A nanobody against a Chitinophagaceae helix-turn-helix protein

The site posed a problem of mixed chemistry. A loop carrying proline, tyrosine and aliphatic side chains lay beside short strands and a polar stretch of helix, so a binder had to cover greasy patches without stranding the polar groups among them. The target was a helix-turn-helix domain-containing protein from Chitinophagaceae, possibly one domain of it, and the binder was a 124-residue nanobody. All structures and binding changes here came from computational prediction, and none was measured at the bench.

Target sequence: MVAADNIVVDFKEAFYGFMHAAVDDARLGPLHISLYAAILHFYSAQEEQGPLSVFGKHLMQYAKISSNNTYHRVIQELHRYGYIHYLPSYNPVLGSLVYLLKIQHT

Starting nanobody: EVQLVESGGGLVQPGGSLRLSCAASGRTSNIYEAGWYRQAPGKGRELVAGITLIVGNTGYADSVKGRFTISRDNAKNTLYLQMNSLRPEDTAVYYCAFVGYDLSGGIVTLTPYWGQGTLVTVSS

Predicted structure:
Amino acid sequence: MVAADNIVVDFKEAFYGFMHAAVDDARLGPLHISLYAAILHFYSAQEEQGPLSVFGKHLMQYAKISSNNTYHRVIQELHRYGYIHYLPSYNPVLGSLVYLLKIQHT
Amino acid sequence: EVQLVESGGGLVQPGGSLRLSCAASGRTSNIYEAGWYRQAPGKGRELVAGITLIVGNTGYADSVKGRFTISRDNAKNTLYLQMNSLRPEDTAVYYCAFVGYDLSGGIVTLTPYWGQGTLVTVSS
């Protein structure tokens, strides 16, 4: 599904690209910034390249999001707005997959 | 859609082994996760093992860790469950599931596709 040329492989590119776009995106608030920062933390800690594999509870902990409903809304919004490609897991013993996307100026 | 056919169930003594197979046919391009579930008589369906098809990460229910191994063969669109050190409490109908992802409209929707099940009986 996700094309490899749409995926950000440079951590610094992802950070600066997101912050630059977020300044001008009125749909984003502090929780989106916090969640994206948590995603970057786990991405930088991952030894293998590829999408981030992470449990939602760990993202919530680092993003300081205590509500499951809030977490699901914010991560789906990051997905819908084109900042990430989010593949939740159906099976609770698996982590979700997150791709960091190159930010498209539209 | 995806059609799934499980096989490999049967009667086995405690301590024995079985290998379950799940052959998938049809459209699999949007399938990113698969797994095995089981349902014992009079109980609900429970998770056994899962695998992410993109990265190959696996996860297991605590009751089967160290005894069961999930794996796949992408060339054959086939999911496996190797069951070792079987116990009477493993007796159940085993189902495979492939999970379809729909990314339309910016909302991720998950659709599990189930096989018909294969019976595993561990007699003591």

Numbering is sequential along each chain rather than following an antibody scheme. All substitutions were in the nanobody, and each mutant was compared with the parent sequence, the best design up to that point.

The first mutant combined Y to E at position 32 with G to M at position 50. Y32, in CDR1, had rested against target L87, while G50, in CDR2, had grazed target N91, V93 and L94. Predicted binding was far weaker, and no reliable pose emerged. A carboxylate is a poor partner for leucine, and methionine may have crowded the target loop, but the effects could not be separated.

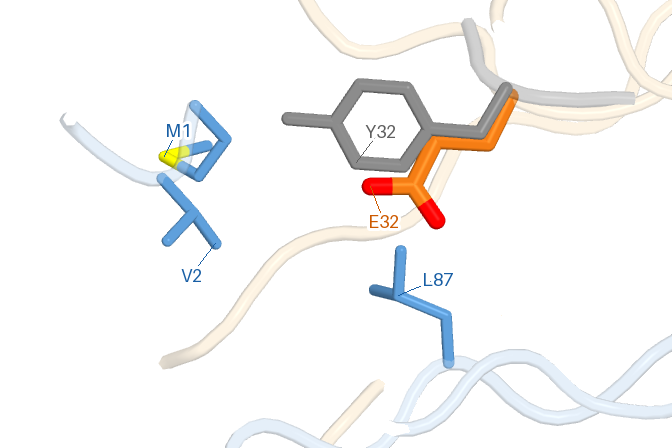
Y to E at position 32, overlaid on the parent pose near target M1, V2 and L87, with the old side chain gray, the new one orange and target residues blue. Here and below, any dashes link polar atoms that lie close in one sampled model; the description keeps to bonds found in a majority of the models.

G to L at position 50 was paired with L to R at position 110, where the CDR3 leucine had lain against target P88 and Y90. This mutant was expected to be a much weaker binder and could not be placed with confidence. Either bulk at 50 or a charge against those rings could have been responsible.

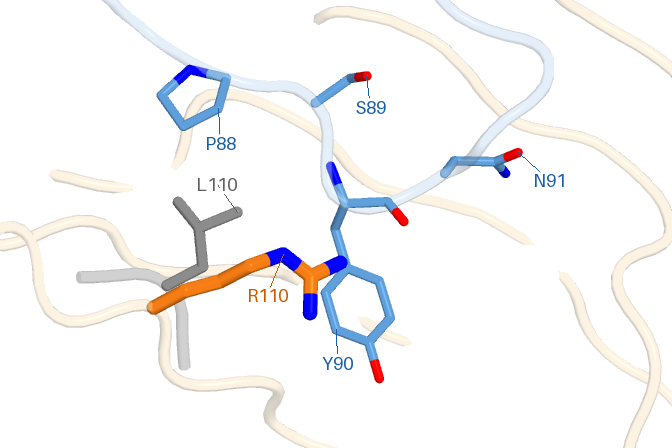
L to R at position 110, overlaid on the parent pose near target P88, S89, Y90 and N91.

P to Y at position 112 replaced a CDR3 proline that contacted target Y90. The substitution was predicted to destabilize the complex severely, leaving no dependable pose. Proline probably offered a compact surface for the target's ring while also holding the shape of CDR3.

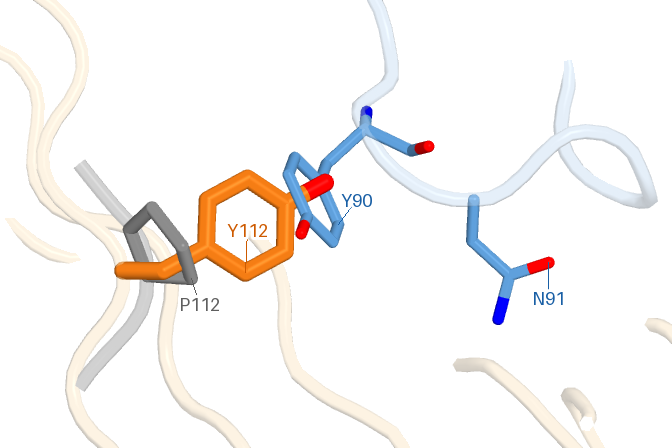
P to Y at position 112, overlaid on the parent pose near target Y90 and N91.

G to R at position 50 was tested alone, at the glycine that skimmed target N91, V93 and L94. Predicted binding fell sharply, with no credible docking. The glycine's faint contacts probably reflected a space occupied by the target loop, with little room for a side chain.

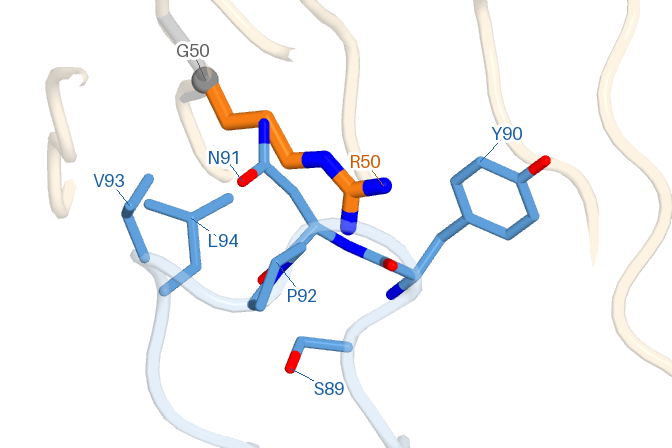
G to R at position 50, overlaid on the parent pose near target residues S89 through L94.

Another mutant carried E to A at position 33 and Y to F at position 101. E33, in CDR1, had touched target S89, Y90, N91 and L94 and hydrogen-bonded to the backbone of Y90 and N91. Y101, in CDR3, had contacted target L87 and P88 and bonded to the P88 backbone. A far weaker binder was expected, and its position was unresolved. Both substitutions removed polar groups, so lost backbone bonds were a plausible cause.

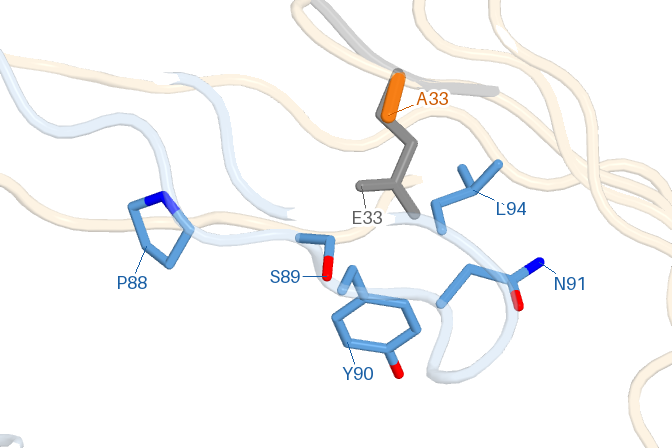
E to A at position 33, overlaid on the parent pose near target P88, S89, Y90, N91 and L94.

G to M at position 50, beside the target loop, returned with V to T at position 108, a CDR3 valine that sat against target H79 and P88. The pair was predicted to destabilize the complex greatly, and no convincing arrangement was found. Threonine made a nonpolar contact more polar, although crowding at 50 might have sufficed.

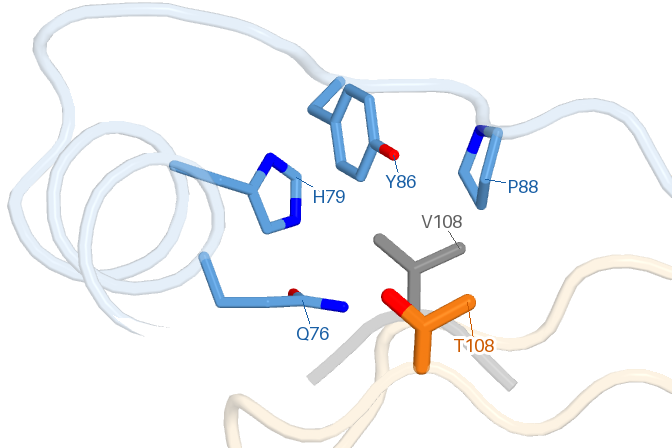
V to T at position 108, overlaid on the parent pose near target Q76, H79, Y86 and P88.

V to L at position 99 and Y to I at position 101 altered the CDR3 residues that met target Y90 and target L87 and P88, respectively. Predicted binding was much weaker, without a trustworthy pose. Leucine may have been too long beside Y90, or isoleucine may have failed to replace a flat ring capable of hydrogen bonding.

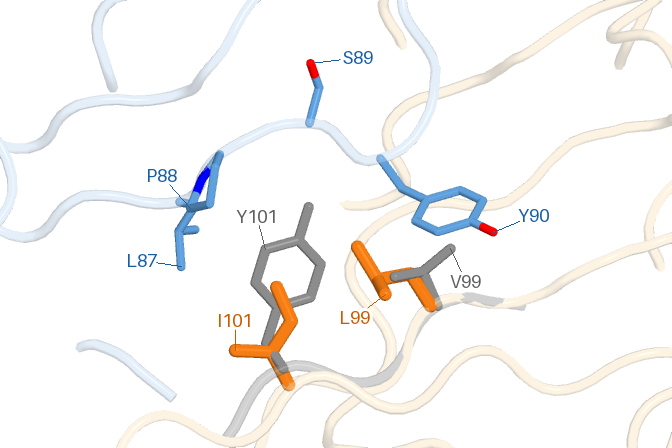
Y to I at position 101 and V to L at position 99, overlaid on the parent pose near target L87, P88, S89 and Y90.

G to L at position 106 came with L to I at position 110. G106, in CDR3, had only brushed target Q76, H79 and R80, and L110 had covered target P88 and Y90. The mutant was expected to be a stronger binder and became the parent sequence. L106 reached target R80, and I110 kept the leucine's partners. Nanobody Y32 gained a bond to the target P88 backbone, W114 met target Y90, and T52 shifted from target L94 to L97, while E33 and L47 lost packing against target N91 and P92, respectively. Added nonpolar contact and a resettled interface may both have helped, and neither substitution could take sole credit.

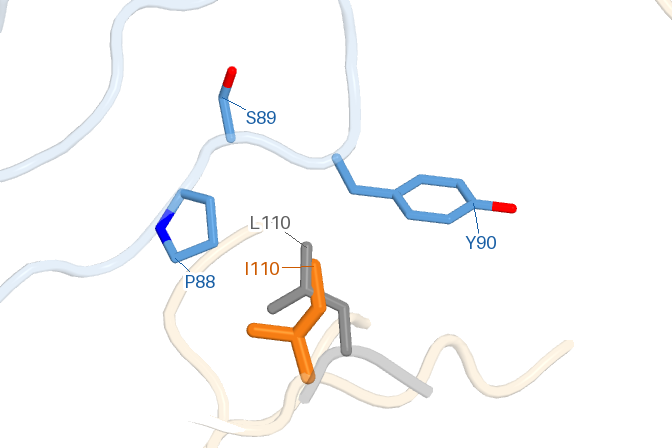
L to I at position 110, shown with target P88, S89 and Y90.

G to S at position 50 and P to V at position 112 changed the glycine near target N91, V93 and L94 and the proline against target Y90. Predicted binding was far weaker, and the nanobody had no well-defined placement. Even serine may have been too large at 50, or valine may have lacked the backbone restraint of proline.

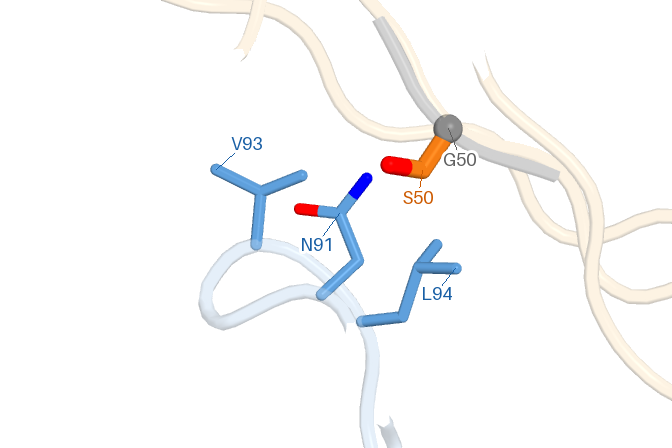
G to S at position 50, overlaid on the parent pose near target N91, V93 and L94.

E to I at position 33 was made alone. The glutamate had contacted target S89, Y90 and L94 and still bonded to the Y90 and N91 backbone. The change was predicted to destabilize the complex badly, and no reliable pose remained. Isoleucine's side chain cannot accept hydrogen bonds, which suggested that those bonds anchored the loop.

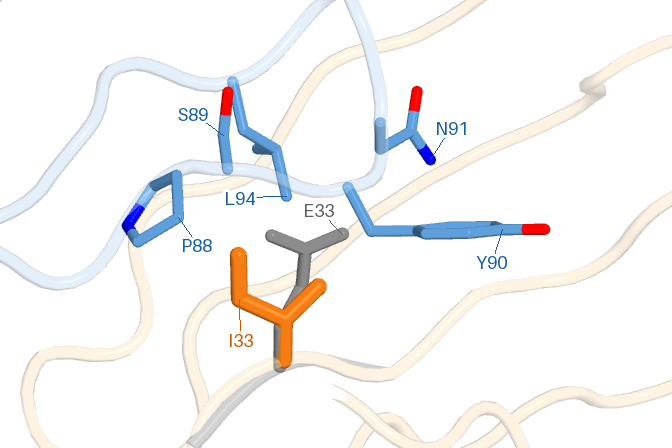
E to I at position 33, overlaid on the parent pose near target P88, S89, Y90, N91 and L94.

E to L at position 33 replaced the same backbone-binding glutamate, together with V to Q at position 108, beside target H79 and P88. This mutant was expected to be a far weaker binder, again with uncertain placement. The result fitted a need for the carboxylate and left the effect of glutamine unknown.

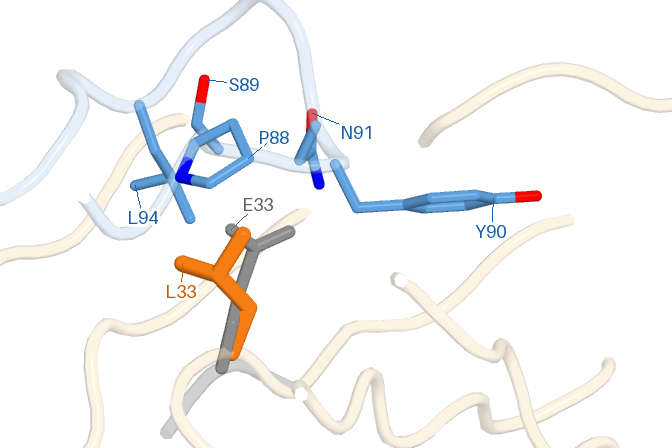
E to L at position 33, overlaid on the parent pose near target P88, S89, Y90, N91 and L94.

T to N at position 52 changed a CDR2 residue that leaned on target L97. Predicted binding was stronger, and the substitution was carried forward. N52 still touched L97, nanobody L47 regained target P92, and nanobody L103 lost target H85. These contacts did not readily explain the gain.

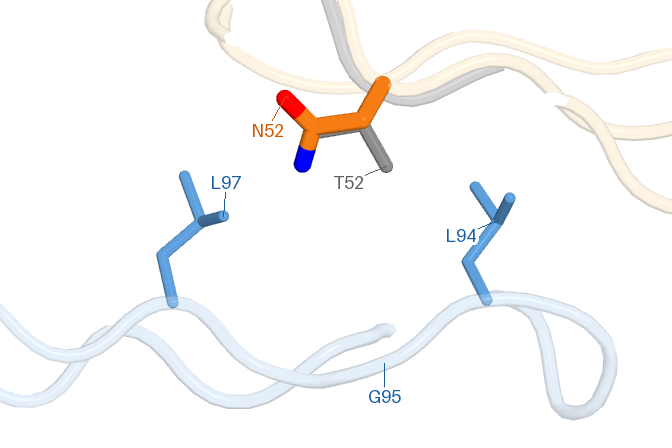
T to N at position 52, shown with target L94, G95 and L97.

Y to W at position 101 was combined with L to D at position 103, both in CDR3. In this parent, Y101 contacted target M1 and L87 and bonded to the M1 backbone, while L103 made only glancing contact with target V2, H79 and L87. The pair was predicted to stabilize the complex and entered the parent sequence. W101 lay against target H85 and L87, and D103 hydrogen-bonded to target H79. A broader ring on the strand and a polar partner for histidine both made chemical sense, though their shares were unknown.

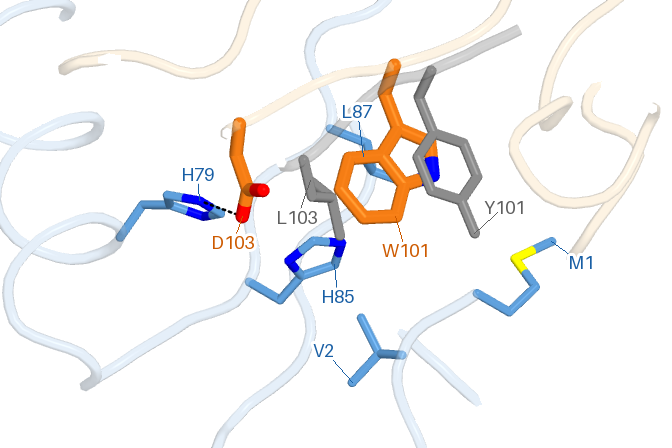
Y to W at position 101 and L to D at position 103, shown with target M1, V2, H79, H85 and L87.

D to Y at position 103 and I to W at position 110 replaced the aspartate bonded to target H79 and the isoleucine against target P88 and Y90. Predicted binding dropped steeply. Y103 scarcely reached H79, and although W110 kept the same partners, nanobody W101 lost target H85. The missing hydrogen bond, or displacement of CDR3 by the larger rings, could have accounted for it.

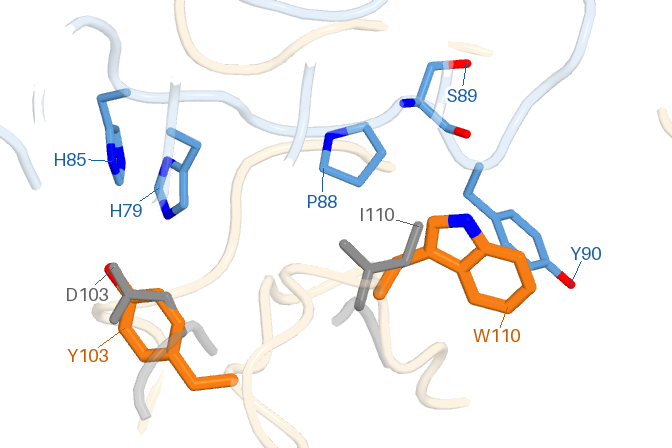
I to W at position 110 and D to Y at position 103, shown with target H79, H85, P88, S89 and Y90.

N to D at position 57 altered the CDR2 residue that hydrogen-bonded to target S53. Predicted binding was essentially unchanged, and the parent was kept. D57 made the same bond, presumably because either side chain can accept one from serine.

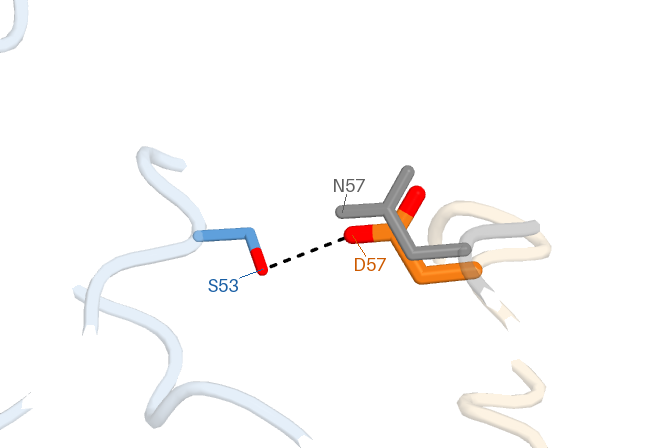
N to D at position 57, shown with target S53.

I to L at position 51 accompanied V to F at position 108. I51, in CDR2, had grazed target L94, and V108 had contacted target H79 and P88, with a backbone hydrogen bond to target Q76. The mutant was expected to be a weaker binder. L51 remained marginal, and F108 added target L87, but the Q76 bond disappeared, as did nanobody I107's contact with Q76. The ring may have pushed CDR3 off the helix, although position 51 could also have contributed.

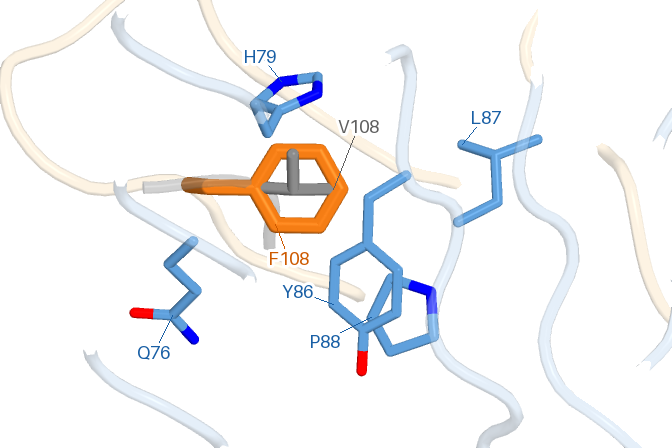
V to F at position 108, shown with target Q76, H79, Y86, L87 and P88.

S to I at position 29 changed a CDR1 serine that lightly touched target M1. Predicted binding stayed about level, so serine was retained. I29 made no persistent target contact, suggesting that the position lay outside the working interface.

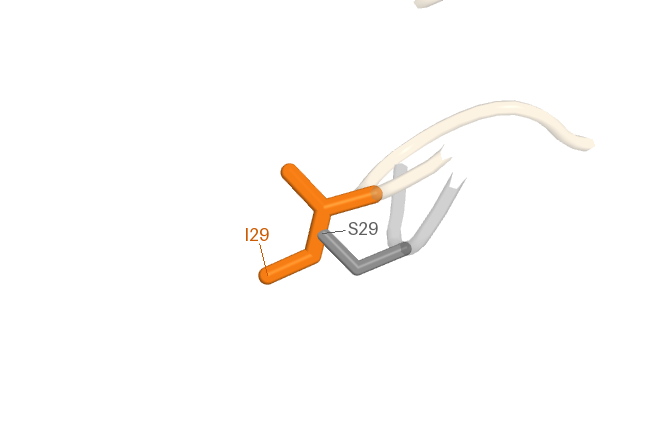
S to I at position 29, with no target residue close enough to be drawn.

The best design therefore carried T to N at position 52, Y to W at position 101, L to D at position 103, G to L at position 106 and L to I at position 110. It was expected to be a much stronger binder than the starting nanobody, though its modelled interface was only moderately confident and no longer showed L106 packed against target R80.

Final nanobody: EVQLVESGGGLVQPGGSLRLSCAASGRTSNIYEAGWYRQAPGKGRELVAGINLIVGNTGYADSVKGRFTISRDNAKNTLYLQMNSLRPEDTAVYYCAFVGWDDSGLIVTITPYWGQGTLVTVSS

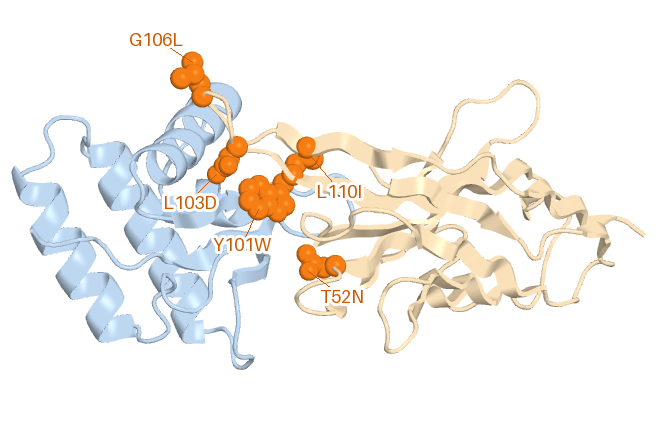
The whole final complex, with the target pale blue, the nanobody pale orange and the side chains that differ from the start as orange spheres.

The predictions favored a binder built around the target loop from P88 to L94. Nanobody E33 bonded to its backbone, G50 appeared to leave it room, and Y37, V99, I110, P112 and W114 surrounded target Y90, with L47 covering target N91 to V93. Along the strands, they favored aromatics at nanobody positions 32 and 101 against target L87, nonpolar I54 and V55 with N52 against target L97, and asparagine or aspartate at 57 for target S53. At the helix, the favored arrangement was D103 bonded to target H79 and a compact V108 with its backbone near target Q76. The clearest things to avoid were a nonpolar residue at 33, a large side chain at 50 and a bulky replacement for proline at 112. Large rings at 103, 108 and 110 and charges at 32 and 110 also appeared unfavorable, but were seen only alongside other substitutions.